User: What surface does this minibinder cover on its target, the bacterial condensin subunit ScpA?

Target: MEPIPEELVDETWQEFAGFSPVRAQKETIKVNKNQPNLLAFMLEFTRDLDQEVKELAIYMFYIVCRMFQKSSKKSLKRISPEEIINCYEKTERFIESLEGTDEKFLERIAEVQMSGQPYVMKYVLETLMEAPEEEEPIALTEEDIGYLFLLLKTVVDLLDETLREKVGLGDVLYKLY

Starting binder: MLEFIKKFRKQNEETYPGMDLTDALIFAMLDFSAQSDDEDPEYTFTEEDAEELREQAEYFEKKANER

Backbone model:
Amino acid sequence: MEPIPEELVDETWQEFAGFSPVRAQKETIKVNKNQPNLLAFMLEFTRDLDQEVKELAIYMFYIVCRMFQKSSKKSLKRISPEEIINCYEKTERFIESLEGTDEKFLERIAEVQMSGQPYVMKYVLETLMEAPEEEEPIALTEEDIGYLFLLLKTVVDLLDETLREKVGLGDVLYKLY
Amino acid sequence: MLEFIKKFRKQNEETYPGMDLTDALIFAMLDFSAQSDDEDPEYTFTEEDAEELREQAEYFEKKANER
């Protein structure tokens, strides 16, 4: 299975930024009906963060979900709460194993973890690194950036796994390698 | 974009002061669906959807507190 193309990733976040309030609300409802467990995970695991940080996390979550929705010709399977927790714990352990990496921790994580969905993860990392430098900046600490990366990496990995499971002719993909 | 979320929050603060983001999202989706003529189930958020989301929020609240 090829990763979601960079063109689709770029198109998705640019399109979402231009939605009218009515269109944004409709597409948000679609995401929330399709993946309520992921939404609940994101909301509760960001509960104690500053409001602007939480809002950024949920914004990015919706855009990531749309990237996968637009890439799939079929509805994605609902991801179970247990799958979410298992993936989160696995991702947390992986990130902890990278401790001791120098000052560019997030760049190194991106280089190691982008193999499955490199362009989606590029969007995630660039958005987190750029948010403090906007005209209306969101004050993200290094801890906030690392934590949001953990949460969104978990979401991306779960959606990627679900996308790969339901490719009917996707068995053809390993014939290409 | 951030503008979508910021505008939504400001509107909810005027209508539902002190409401957290989770409750604000649920109310907004229910209100939108109640006022919409669109009958497409894919874009219609129901009380059953809200109940399901709240139940899952309880599960994840417990998991977050275990950390």

Model: It covers a largely helical face, with nonpolar residues such as ScpA's Ile29, Leu43 and Phe45 among charged ones such as Lys26, Lys30 and Glu55. All structures and binding effects here are computed estimates, untested by experiment.

User: What does M1V/K6R/L53M do to the binder?

Model: Met1 rests on target Tyr59, Lys6 grazes Glu55, and Leu53 contacts Pro36, Leu39 and Ala40. Computed binding goes down. Val1 adds target Trp13 and Arg6 pairs with Glu136, but Met53 keeps only Leu39, a loss that may outweigh those gains. The starting design remains the current lead.

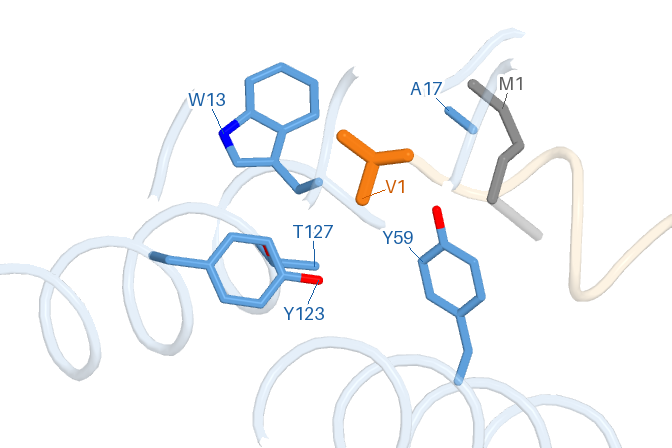
M1V near target Trp13 and Tyr59, with the old side chain gray, the new one orange and target residues blue. Each close-up shows one of several predicted models, with close polar atoms joined by dashes; a bond that most other predictions lack is treated as absent in the text.

User: And L25F/P41W/L53I?

Model: Leu25 touches target Leu43, Pro41 skims Lys33, and Leu53 has its three partners. The modelled interaction gets weaker. Phe25 adds target Leu39 and Tyr62, and Trp41 lies against Lys33, but Ile53 retains only Pro36. Leucine's shape may suit position 53 better than either replacement.

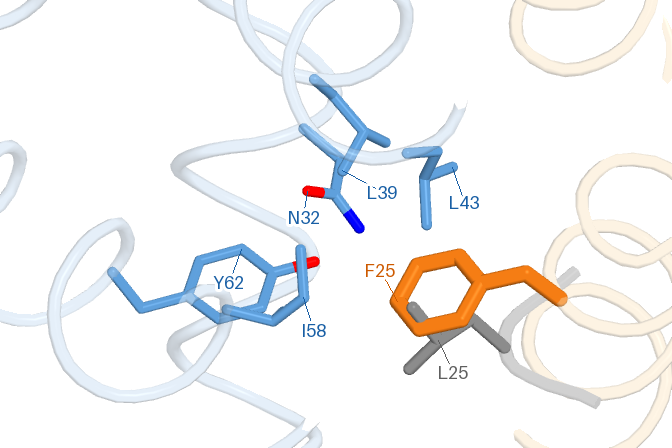
L25F beside target Leu39, Leu43 and Tyr62.

User: How about F4W/M29L?

Model: Phe4 sits on target Ala24, and Met29 on Ile29 and Asn32. Computed binding goes up, making this mutant the current lead. Trp4 meets target Gln25 and Thr28, while Leu29 touches both of those and Ile29. Together they probably cover that helix more snugly, though their contributions cannot be separated.

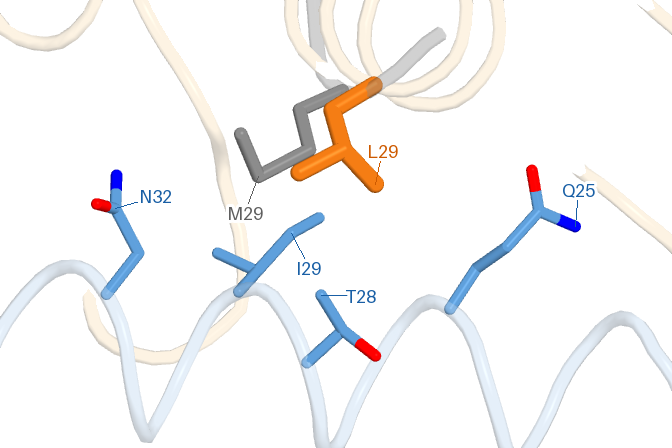
M29L among target Gln25, Thr28, Ile29 and Asn32.

User: What happens with S36H/N65D?

Model: Ser36 has no steady partner, and Asn65 hydrogen-bonds to target Arg47. The modelled interaction weakens. His36 only brushes target Val22, and Asp65 forms a salt bridge with Arg47. Elsewhere, binder Leu2 and Leu21 lose target Ile58, which an exposed charge pair may not repay.

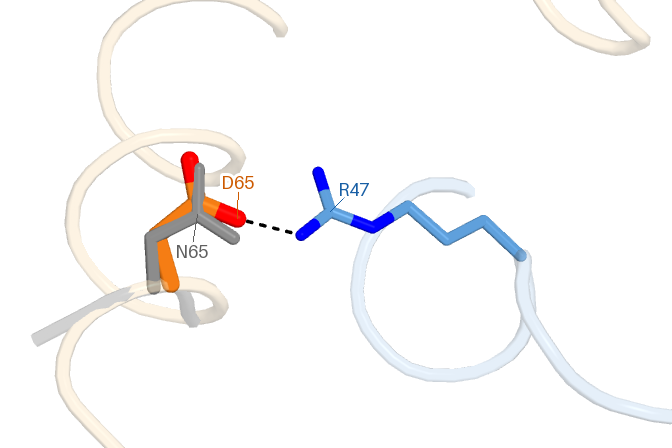
N65D beside target Arg47.

User: What about T22A/Y43F/Q56A?

Model: Thr22 contacts target Leu43, Tyr43 lies along Lys26 and Lys30, and Gln56 touches Asn37. The modelled interaction gets stronger, so these edits join the current lead. All three positions keep their partners, and binder Asp20 regains a salt bridge with target Arg47. Shedding polar groups may make these contacts cheaper to bury.

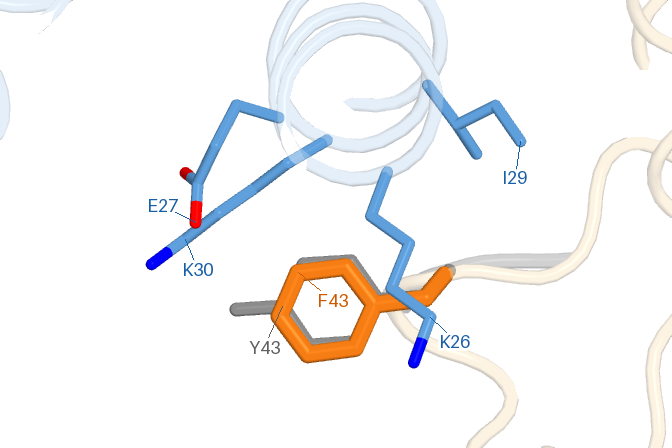
Y43F near target Lys26 and Lys30.

User: How does L29S/P41Q/F60Y fare?

Model: Leu29 contacts target Gln25 and Ile29, Pro41 skims Lys33, and Phe60 nestles among residues including Phe41, Phe45, Ile84 and Ile85. Computed binding drops sharply, and the binder shifts. Ser29 trades its packing for a hydrogen bond to target Asn32, Gln41 still only skims Lys33, and Tyr60 bonds to the Asn37 backbone. Polar groups may be costly in these nonpolar sites.

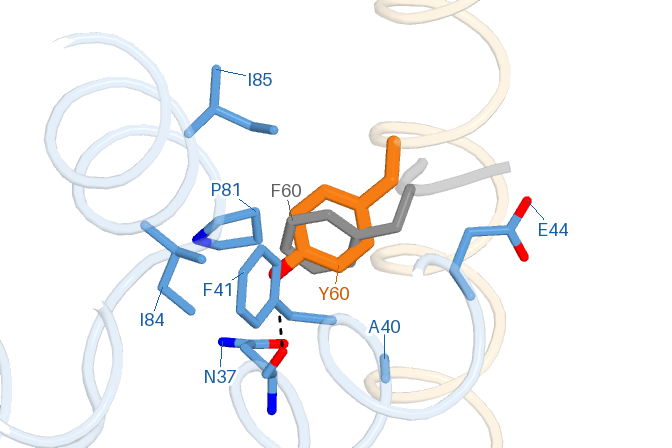
F60Y among target Asn37, Phe41, Ile84 and Ile85.

User: And M1L/Y59E?

Model: Met1 now spans target Glu55, Leu56, Tyr59 and Ile138, while the binder's own Tyr59 covers target Pro81 and Ile85. The modelled interaction becomes much weaker. Leu1 keeps only target Tyr59, and Glu59 only Pro81. Both lose packing, and a carboxylate probably suits that nonpolar patch poorly.

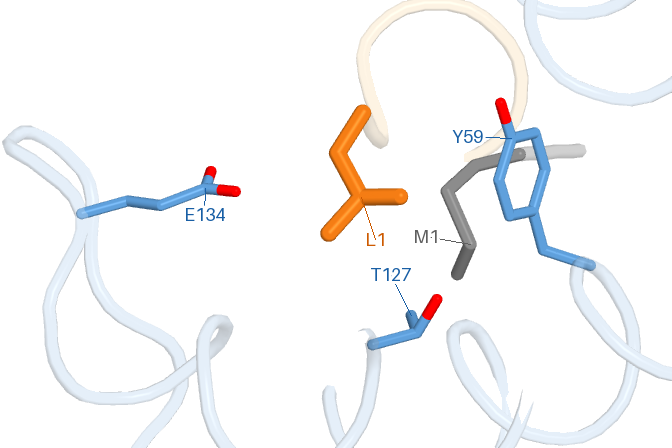
M1L near target Tyr59 and Glu134, with the old binder laid onto the new pose.

User: What does M1L/L21Y/L25Y do?

Model: Met1 has those same partners, Leu21 contacts target Leu43, Lys54, Glu55 and Ile58, and Leu25 touches Leu39. Computed binding falls steeply. Leu1 makes only glancing contact, and Tyr21 gains target Arg47 but loses Glu55 and Ile58. Tyr25 gains partners and hydrogen-bonds to target Tyr62, yet the two rings may crowd the interface.

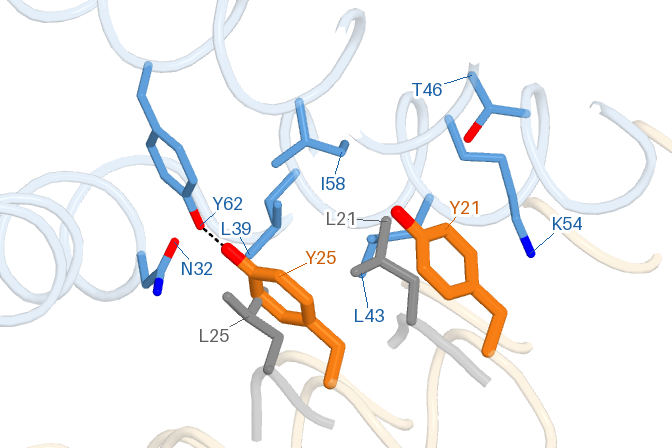
L21Y and L25Y near target Leu39, Leu43, Lys54, Ile58 and Tyr62.

User: And L2P/L25Y?

Model: Leu2 lies against target Ile58, Tyr59 and Tyr62, and Leu25 against Leu39. Computed binding goes down a long way. Tyr25 again bonds to target Tyr62, but Pro2 holds only Tyr59. Proline's short, rigid ring probably cannot match leucine's reach.

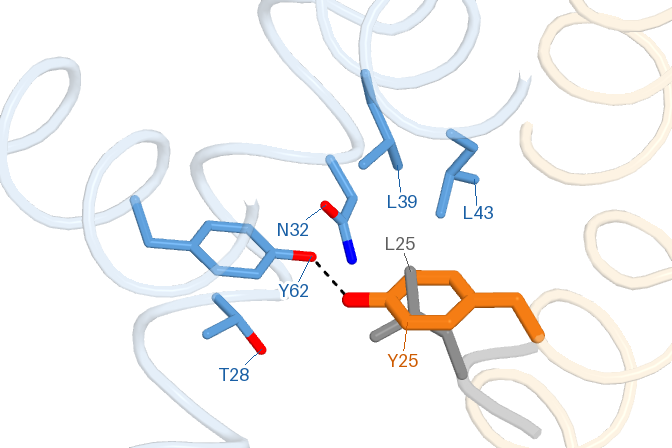
L25Y beside target Leu39, Leu43 and Tyr62.

User: What about L25F/F60Y?

Model: Leu25 rests on target Leu39, and Phe60 fills the pocket around Phe41 and Ile84. The modelled interaction is far weaker. Phe25 adds target Tyr62, while Tyr60 bonds to the Asn37 backbone and loses Ile84. The extra bulk at either site may disturb the fit.

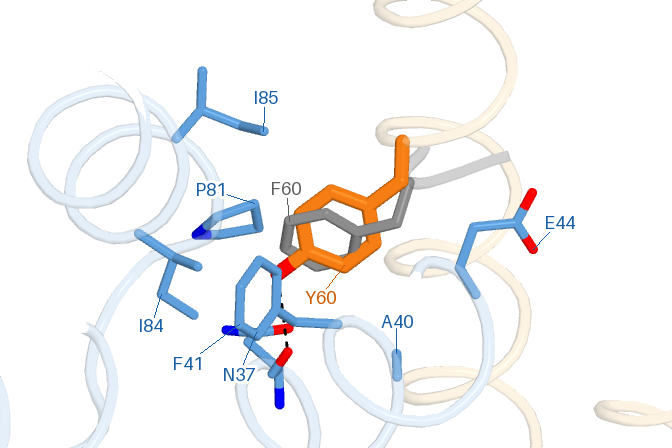
F60Y with target Asn37, Phe41, Pro81 and Ile84.

User: How does L21Y/E39D/E61K compare?

Model: Leu21 sits between target Leu43 and Ile58, Glu39 has no steady partner, and Glu61 lies near the like-charged target Glu44. Computed binding goes down markedly. Asp39 stays unengaged, and Lys61 touches target Glu44 without a salt bridge. Tyr21 keeps only target Leu43 and Lys54, suggesting a poorer fit than leucine.

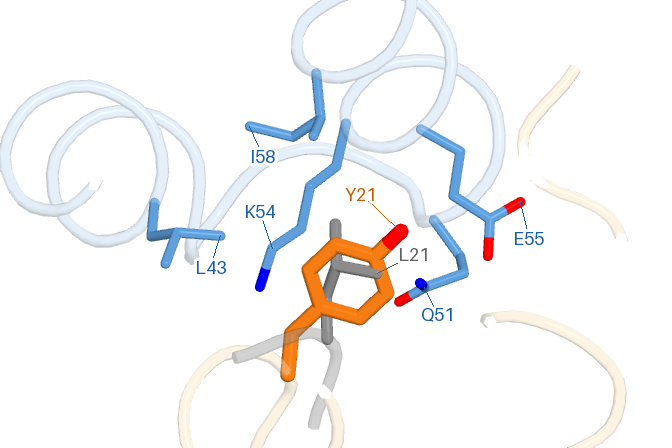
L21Y among target Leu43, Lys54, Glu55 and Ile58.

User: And L21Y/S36H/E61K?

Model: Leu21 and Glu61 start as before, and Ser36 has no steady contact. The modelled interaction again weakens greatly. Tyr21 loses target Glu55 and Ile58, His36 grazes Val22, and Lys61 approaches the positive Arg47. Either edit shared with the previous mutant could be responsible.

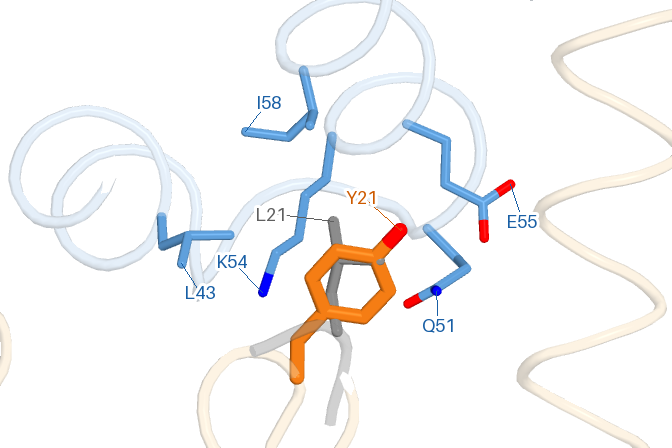
L21Y near target Leu43, Gln51, Lys54 and Ile58.

User: What comes of L2M/L29I/P41Y?

Model: Leu2 contacts target Ile58, Tyr59 and Tyr62, Leu29 contacts Gln25 and Ile29, and Pro41 skims Lys33. There is a large drop in computed binding. Met2 moves to the site binder Met1 occupied, leaving target Ile58 and Tyr62. The binder's Ile29 loses target Gln25, and Tyr41 leans on Lys33. Staying hydrophobic seems insufficient when shape changes.

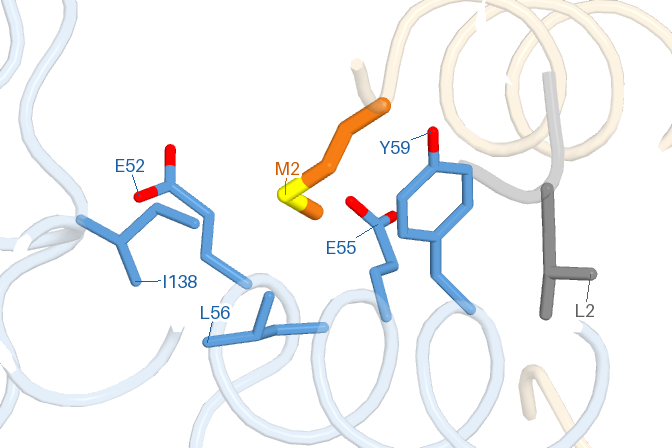
L2M near target Glu55, Leu56, Tyr59 and Ile138, with the old binder laid onto the new pose.

User: And L2P/F45L?

Model: Leu2 has those same partners, and binder Phe45 covers target Ile29 and Asn32. The modelled interaction gets much weaker. Leu45 preserves both contacts, whereas Pro2 again keeps only target Tyr59. That makes proline the likelier cause, though it is not isolated.

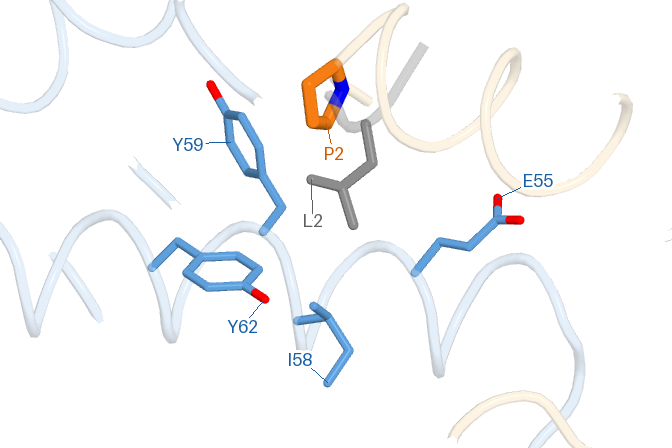
L2P beside target Ile58, Tyr59 and Tyr62.

User: What about L29Q/E42D/E61R?

Model: Leu29 touches target Gln25 and Ile29, Glu42 forms a salt bridge with Lys30, and Glu61 sits near Glu44. Computed binding goes down substantially. Gln29 hydrogen-bonds to target Thr28 and Asn32 but loses Gln25, and the shorter Asp42 loses its salt bridge. Arg61 pairs with target Glu44, though nearby Arg47 may offset that gain.

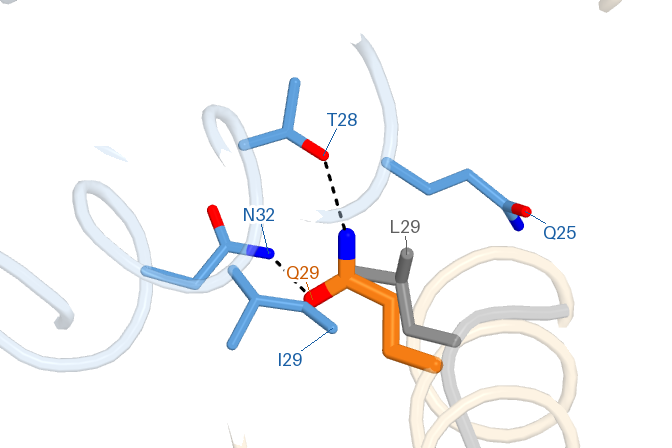
L29Q among target Gln25, Thr28, Ile29 and Asn32.

User: Which design is best overall?

Model: It is the current lead, F4W/T22A/M29L/Y43F/Q56A, with a confidently predicted interface and far stronger computed binding than the start.

Final binder: MLEWIKKFRKQNEETYPGMDLADALIFALLDFSAQSDDEDPEFTFTEEDAEELREAAEYFEKKANER

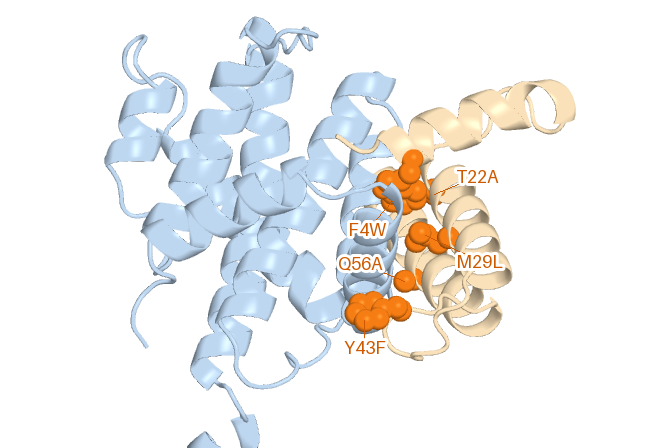
The final complex, with the target pale blue, the binder pale orange and side chains that differ from the start as orange spheres.

User: What does this target want from a binder?

Model: The predictions favor close nonpolar packing, although grouped edits leave each residue's share uncertain. Binder Phe60 fills the pocket by target Phe41 and Ile84, with binder Tyr59 covering Pro81 and Ile85. Binder Trp4, Leu29, Phe32 and Phe43 cover the helix bearing target Gln25 and Ile29, while Met1 and Leu2 flank target Tyr59. Leucine is favored at binder positions 21, 25 and 53, and alanine suffices at 22 and 56. Acidic binder residues 20, 38, 42, 49 and 52 pair with target Arg47, Lys26, Lys30, Lys33 and Arg78, respectively.

The predictions argue against aromatic rings at binder positions 21 and 25, tyrosine at 60, proline at 2, polar residues at 29 and a positive charge at 61. They also warn against trading packing for a new hydrogen bond or salt bridge.